# A nanobody against a Bacteroidota metal-binding protein, one change at a time

Third from the end of the target chain sits a tyrosine whose broad aromatic ring is met by a phenylalanine, an arginine and a tryptophan from the binder's framework. The target is a metal-binding protein from Bacteroidota, and the sequence used may be only one domain of it.

Target sequence: MWLQTSLTQSEILSKIKKGEIAFAGNRNLKIYGLLNCASGKRMKIQNRVFFDSGTEALENGYRPCKKCMYKN

The binder is a nanobody, a single antibody domain whose framework carries three variable loops, CDR1 to CDR3.

Starting nanobody: QVQLQESGGGVVGPGGSLRLACAFSGRNKGAYVVAWFRQTPGEERDFVAAITWSSGATSYGDFVEGRFTITRDNAKNTVNLQMNFLKPEDTADYYCAAYRDRPTPGSQTYWGQGTQVTVSS

Folding the sequences together gives this model.
């Protein structure tokens, strides 16, 4: 789990390309979702966190974002 | 590729118990998170609980308050939701969902058809 504020933009992009970041979350709301979720664009940077997996998100007490996970 | 079938819904009195089951059918079971959601008419689906096949990591919705337990049964390929101390506000359609623990482009969420739980006197 990484806080967005603890990484540079270059580090974030590198981790995404390597598959080290799979999900983003809101540490205030304790929700996580896909990296391209529209809800994430309205989030304050200080609340944004990254996970390597859904397993990591669940282990940290996060729940899946209703909006991201329903759209298929 | 993935199919989910819920079962175990029904009618119980307040304080009663039900056990829901979600049968997982498909390849790469270990790559998935399985979750339960519930929905009442006119409302959005609420998160109930989730579990991973691989590690058994779990998370619960706030309203669960320790009353529900999600478990996995690898031999039967089922994820179960034990619901205790049921209240009228637990009345809803319960849906099983599966999504990739580590999504790739083209990953999607699979949904079952739902099973109704009704808590009434």
């Amino acid at each position: 789990m990484w806080l967005q504020t603890s990484l540079t933009q270059s580090e974030i992009l590198s981790k995404i390309k390597k598959g080290e970041i799979a999900f983003a979350g809101n540490r205030n709301l304790k929700i996580y979702g896909l990296l391209n979720c529209a809800s994430g664009k309205r989030m304050k940077i200080q609340n944004r966190v990254f996970f390597d997996s859904g397993t990591e998100a669940l282990e940290n007490g996060y729940r899946p974002c209703k909006k991201c996970m329903y759209k298929n | 590729q993935v199919q989910l079938q819920e079962s175990g819904g029904g009618v119980v009195g307040p304080g009663g118990s039900l056990r829901l089951a979600c049968a997982f059918s498909g390849r790469n079971k270990g790559a998935y998170v399985v979750a339960w959601f519930r929905q009442t008419p006119g409302e959005e689906r609420d998160f109930v609980a989730a579990i991973t096949w691989s590690s058994g990591a779990t998370s619960y919705g706030d309203f669960v308050e320790g009353r529900f337990t999600i478990t996995r049964d690898n031999a039967k390929n089922t994820v179960n939701l034990q619901m205790n101390f049921l209240k009228p506000e637990d009345t809803a359609d319960y849906y099983c969902a599966a999504y990739r623990d580590r999504p790739t482009p083209g990953s999607q969420t699979y949904w079952g058809q739902g099973t109704q739980v009704t808590v009434s006197s």

Residues are numbered sequentially along each chain, not by an antibody scheme. That tyrosine is target Y70. In the starting model, binder F37, R45 and W111 packed against it. Nearby, binder D46 and D62 formed salt bridges with target K66 and R63. CDR2 lay against the target helix bearing T55 and L58, while CDR3 reached G54, T55, F23 and L34.

Structures and verdicts alike are computed: a prediction model judged each variant's interface, and nothing was measured. Each step altered the best design so far, the reference, which was replaced only when a variant was predicted to bind better.

## D101N with R102G

Both changes fell in CDR3. D101 hydrogen-bonded to target T55 and to the backbone of G54 and T55, and packed on both. R102 bonded to the backbone of target G19 and D52 and packed on S53. It is the double variant whose binding was assessed here, and that binding was predicted to be weaker than the reference's, so the reference stayed. N101 kept the hydrogen bonds but not the packing on T55, while G102 only grazed A22 and F23. Glycine has no side chain to replace arginine's contacts, a likely part of the loss, though the two changes were not separated.

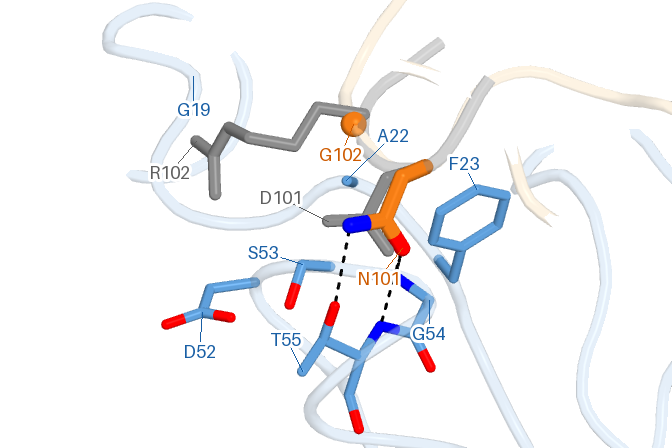
D101N and R102G near target G19, A22, F23 and D52 to T55, with old side chains gray, new ones orange and target residues blue. In every panel, a dashed line is a polar contact in that particular model; a bond that most other predictions lack is treated as absent in the text.

## D101Y

The same aspartate, with its hydrogen bonds to target G54 and T55, was next replaced by tyrosine. Predicted affinity class for D101Y: severely compromised. The reference stayed. The model could not place Y101 with confidence, so its contacts cannot be read. Tyrosine is much larger than aspartate, and may not have fitted the same space.

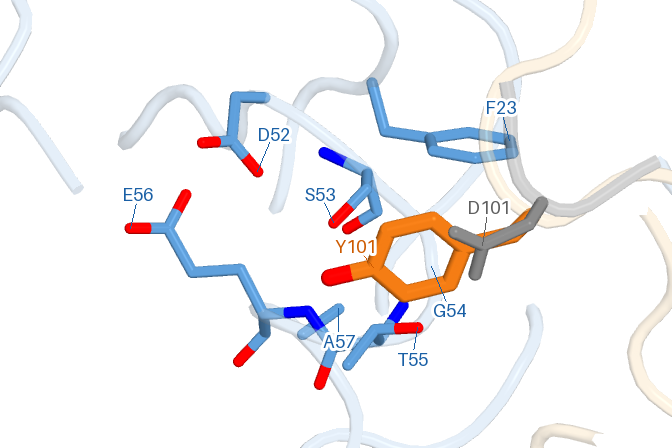
D101Y, laid onto the earlier design's pose, near target F23 and D52 to A57.

## D101S

Serine is smaller than aspartate and uncharged, but can still hydrogen-bond to target G54 and T55. When D101S was put into the binder, predicted affinity for the target fell, and the reference stayed. S101 kept every hydrogen bond of the old residue but lost its packing on G54 and T55. The shorter side chain probably filled the space less well.

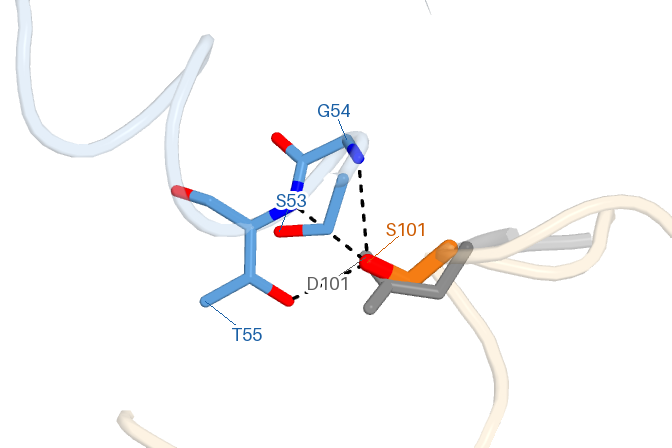
D101S beside target S53, G54 and T55.

## T52S

T52, in CDR2, packed on target T55. Serine keeps threonine's hydroxyl but drops a methyl group. What was modeled here was T52S, and it appeared to enhance binding to the target, so this variant became the reference. S52 still packed on T55 and now hydrogen-bonded to it as well. Binder V33 also gained packing on target G54 and L58, though R45 lost a backbone hydrogen bond to Y70. The smaller side chain may have let the hydroxyl come within reach.

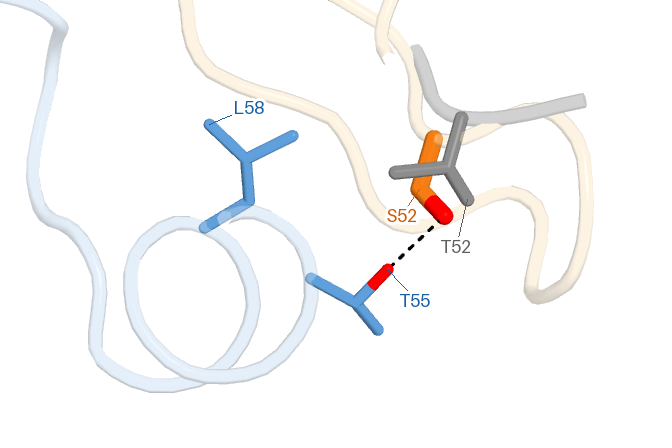
T52S beside target T55 and L58.

## S59D with A97F

S59, at the end of CDR2, hydrogen-bonded to the backbone of target Y62. A97, in CDR3, had no steady contact. Introduced together into the reference, the two changes produced a predicted loss in binding, and the reference stayed. D59 packed on target G61 but lost the bond to Y62, while F97 gained packing on M69. Elsewhere, the salt bridge between binder D46 and target K66 gave way to one between E44 and K67. The lost serine bond may have mattered, but the pair cannot be untangled.

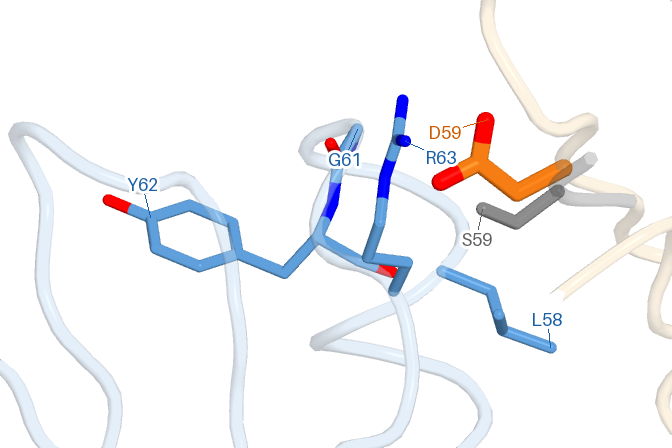
S59D near target L58, G61, Y62 and R63.

## S59Y with R102S

S59 again held the backbone of target Y62. R102 now made a salt bridge with target D52, bonded to its backbone, and packed on D52 and S53. It is this double variant whose binding was assessed, and that binding was predicted to be far weaker than the reference's, which stayed. Neither new residue was placed with confidence. Tyrosine's bulk and the loss of arginine's charge are both plausible causes.

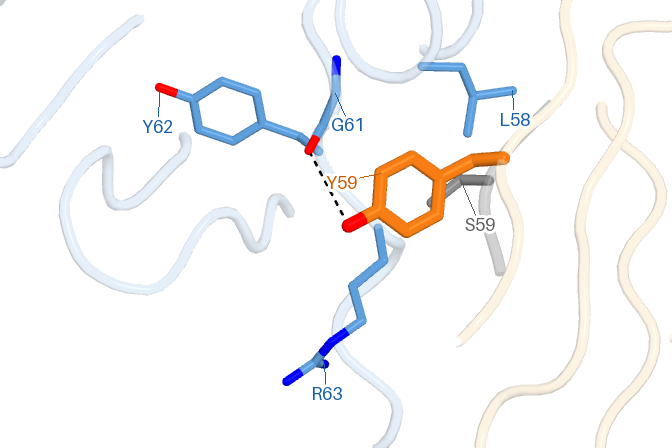
S59Y near target L58, G61, Y62 and R63.

## D101E with R102S and P103Y

Three neighbors in CDR3 changed together: D101, bonded to target G54 and T55; R102, paired with D52; and P103, packed on F23. Predicted affinity class for the triple variant: severely compromised. The reference stayed. E101 kept most of its predecessor's bonds, but S102 merely brushed target A22, and Y103 packed on A22 instead of F23. Uncharged serine cannot form arginine's salt bridge, which may be part of the loss.

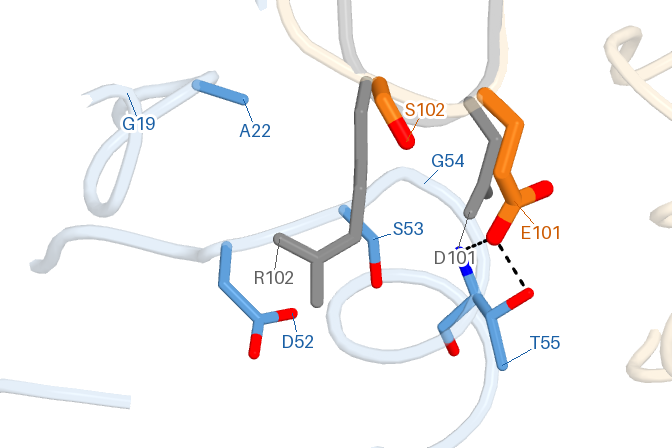
D101E and R102S near target G19, A22 and D52 to T55.

## G30D with P103Y

G30, in CDR1, had no steady contact with the target, while P103 packed on target F23. When both changes were put into the binder, predicted affinity fell, and the reference stayed. D30 still touched nothing steadily. Y103 packed on both F23 and L34, and R102 gained a bond to the backbone of target G19. Those contacts look no poorer than before, so they do not explain the result.

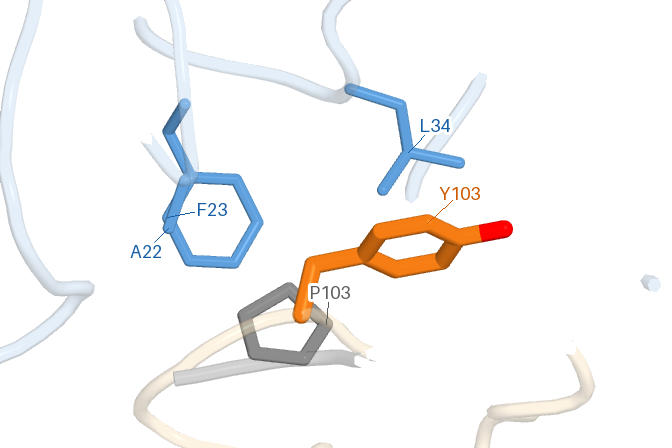
P103Y near target A22, F23 and L34.

## S55A with T58K

Both residues lie in CDR2, at the margin of the interface: S55 lightly touched target T55 and E59, and T58 lightly touched L58. What was modeled here was the pair, and it appeared to leave binding about the same, so the reference stayed. A55 and K58 made similarly slight contacts. With so little touching the target at either position, there was probably little to lose.

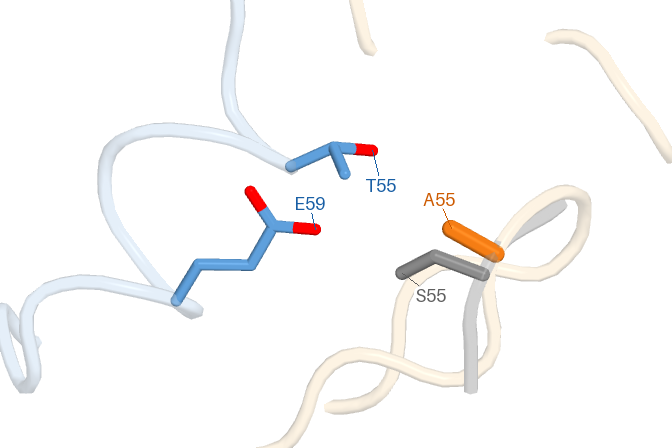
S55A beside target T55 and E59.

## S55L with P103R

S55 was still a marginal contact, and P103 packed on target F23. Introduced into the reference, the pair produced a predicted loss in binding, and the reference stayed. L55 gained packing on target T55, but R103 left F23 and only skimmed A22. A charged arginine is probably a poor substitute for nonpolar proline beside an aromatic ring, although the two changes were not tested apart.

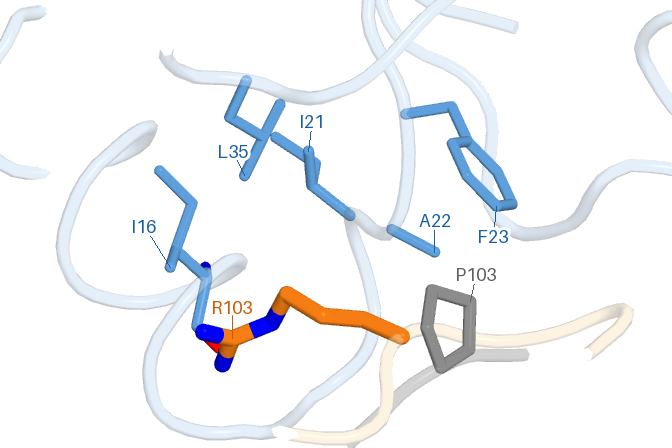
P103R near target I16, I21, A22, F23 and L35.

## I51L with A97R

I51, in CDR2, made only a slight contact with target L58, and A97 had no steady one. It is this double variant whose binding was assessed, and that binding was predicted to be about on par with the reference's, which stayed. L51 behaved like isoleucine. R97 hydrogen-bonded to the backbone of target M69, Y70 and K71, yet no gain was predicted, and the contacts do not say why.

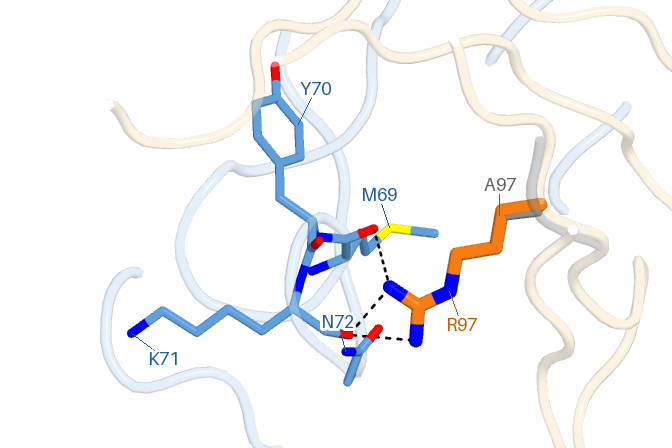
A97R near target M69, Y70, K71 and N72.

## S52W

S52 hydrogen-bonded to target T55 and packed on it. Tryptophan is far larger. Predicted affinity class for S52W: severely compromised. The reference stayed. W52 had no reliable placement. A likely reason is that so large a side chain could not sit where serine had lain against the helix.

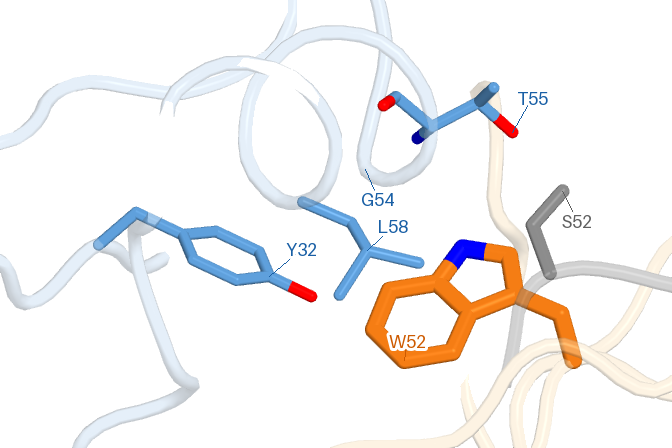
S52W near target Y32, G54, T55 and L58.

## V33Y with S55A

V33, in CDR1, packed on target G54 and L58, while S55 lightly touched T55 and E59. When both changes were put into the binder, predicted affinity for the target rose, and this variant became the reference. Y33 kept valine's packing and added both packing on target Y32 and a hydrogen bond to it. A55 touched what S55 had. Tyrosine's ring and hydroxyl plausibly supplied the gain, especially as S55A had made no evident difference alongside T58K, but V33Y was not tested alone.

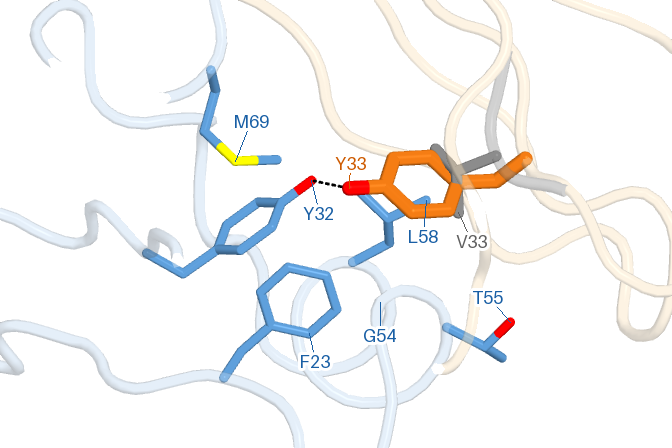
V33Y near target F23, Y32, G54, T55, L58 and M69.

## Y99L

Y99, in CDR3, packed on target M69 and hydrogen-bonded to its backbone. What was modeled here was Y99L, and it appeared to impair binding severely, so the reference stayed. L99 still packed on M69 but lost the bond, and binder W111 let go of target K71 and N72. Leucine has neither a hydroxyl nor an aromatic ring, which probably explains much of the drop.

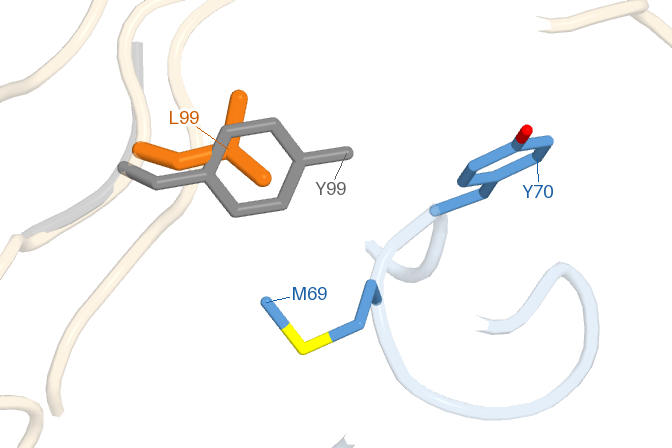
Y99L beside target M69 and Y70.

## A57S with S107G

A57, in CDR2, packed on target E59, and S107, in CDR3, had no steady contact. Introduced into the reference, the pair produced a large predicted loss in binding, and the reference stayed. S57 actually gained a hydrogen bond to target E59, and G107 still touched nothing steadily. The losses lay elsewhere: Y33 no longer packed on target Y32, and S59 lost its bond to the backbone of Y62. The contacts do not show which change was responsible.

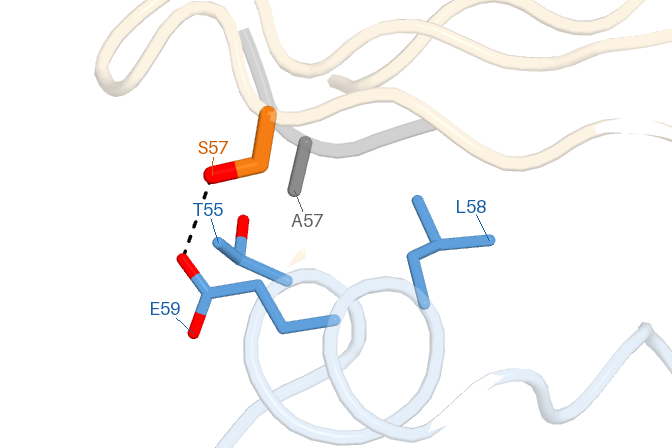
A57S near target T55, L58 and E59.

## S59R with P103G

S59 packed on target L58 and bonded to the backbone of Y62, while P103 packed on F23. It is this double variant whose binding was assessed, and that binding was predicted to be far weaker than the reference's, which stayed. Neither residue was confidently placed. Arginine is much larger than serine, and glycine offers no side chain to cover F23, so either change could have contributed.

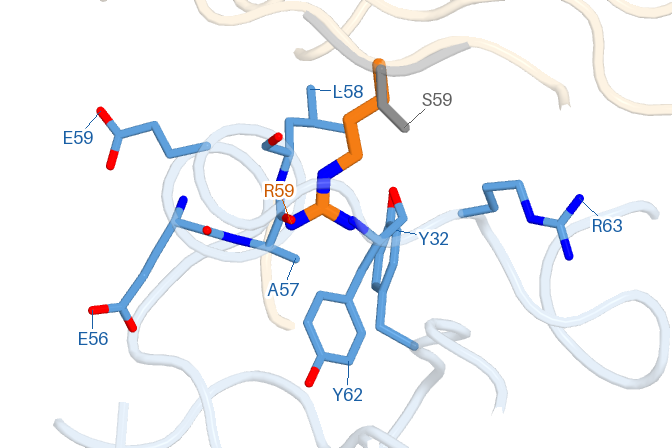
S59R, laid onto the earlier design's pose, near target Y32, E56 to E59, Y62 and R63.

## A57V

A57 packed on target E59. Valine is modestly larger and equally nonpolar. Predicted affinity class for A57V: severely compromised. The reference stayed. V57 packed on both L58 and E59, so contact at the site itself grew. Yet W111, elsewhere on the binder, lost its contacts with target K71 and N72. The added bulk may have shifted the binder, though the contacts alone do not prove it.

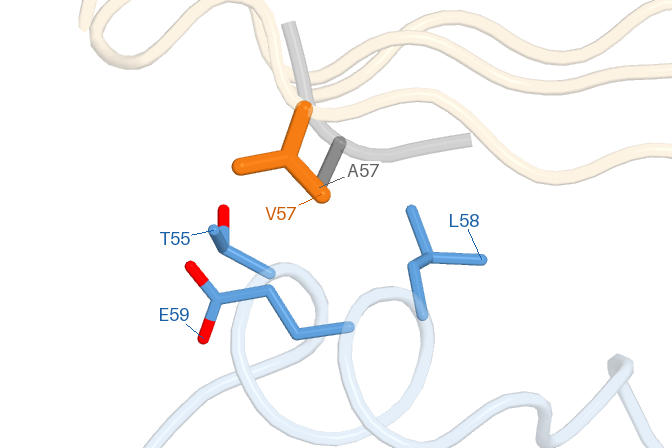
A57V near target T55, L58 and E59.

## Y33D with A57S and D101H

Y33 bonded to target Y32 and packed on Y32, G54 and L58. A57 packed on E59, and D101 held its hydrogen bonds to G54 and T55. When all three changes were put into the binder, predicted affinity for the target rose, and this variant became the reference. D33 bonded to T55 and packed on L58, and S57 bonded to E59. H101 kept only the backbone-to-backbone bond with G54. Meanwhile binder A35, A97 and Y99 all came to pack on target Y70. That added burial of an aromatic ring may have outweighed the lost bonds, but no single change can take the credit.

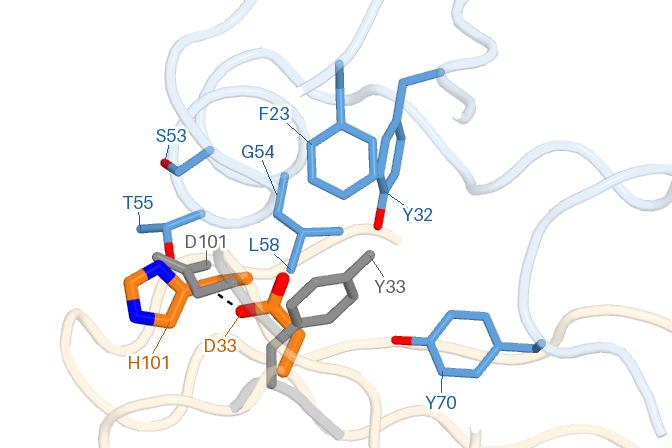
Y33D and D101H near target F23, Y32, S53 to T55, L58 and Y70.

## Y99F

Y99 now packed on target F23, L34, M69 and Y70. Phenylalanine keeps the ring and removes only the hydroxyl. What was modeled here was Y99F, and it appeared to impair binding severely, so the reference stayed. F99 packed on P64 and M69 instead, A35 and A97 lost Y70, and the salt bridge between binder D62 and target R63 disappeared. The polar hydroxyl probably helps to hold the ring in place, though no hydrogen bond from it was seen in this reference.

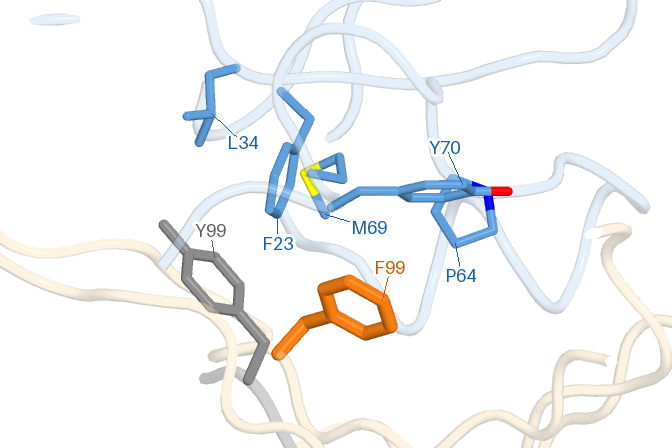
Y99F near target F23, L34, P64, M69 and Y70.

## The best design

The strongest predicted binder was the variant with D33, S57 and H101, which also carried S52 and A55 from earlier steps. It was predicted to bind far better than the starting nanobody.

Final nanobody: QVQLQESGGGVVGPGGSLRLACAFSGRNKGAYDVAWFRQTPGEERDFVAAISWSAGSTSYGDFVEGRFTITRDNAKNTVNLQMNFLKPEDTADYYCAAYRHRPTPGSQTYWGQGTQVTVSS

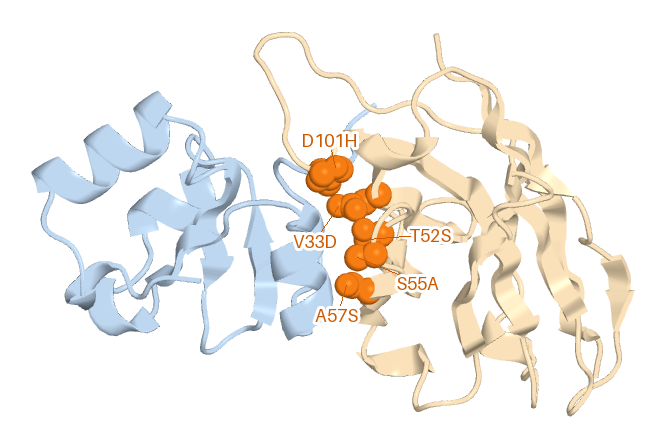
The whole final complex, with the target pale blue, the binder pale orange, and side chains that differ from the start shown as orange spheres.

## What this target wants from a binder

The predictions favor small, polar side chains against the target helix at T55 and L58. At position 52, serine was preferred to threonine, and tryptophan was strongly disfavored. Serine also looks best at 59, where it bonds to the backbone of Y62; aspartate, tyrosine and arginine all lost there, though always with a partner change. At 57, valine was disfavored, while serine appeared in one losing and one winning combination. At 33, tyrosine and then aspartate arrived with gains, again in company.

In CDR3, the clearest preference is for tyrosine at 99, since neither leucine nor phenylalanine could replace it. Arginine at 102 and proline at 103 seem worth keeping, because every variant that altered them was predicted to be worse, although neither was changed alone. Aspartate at 101 beat serine and tyrosine in single changes, and histidine succeeded only alongside two others.

Around Y70, the models favor nonpolar and aromatic packing from A35, F37, A97, Y99 and W111. The acidic residues D46 and D62 suit the target's basic K66 and R63, though neither was itself varied. What the predictions advise against is bulk at 52 and 57, probably at 59 too, and any trade that gives up Y99.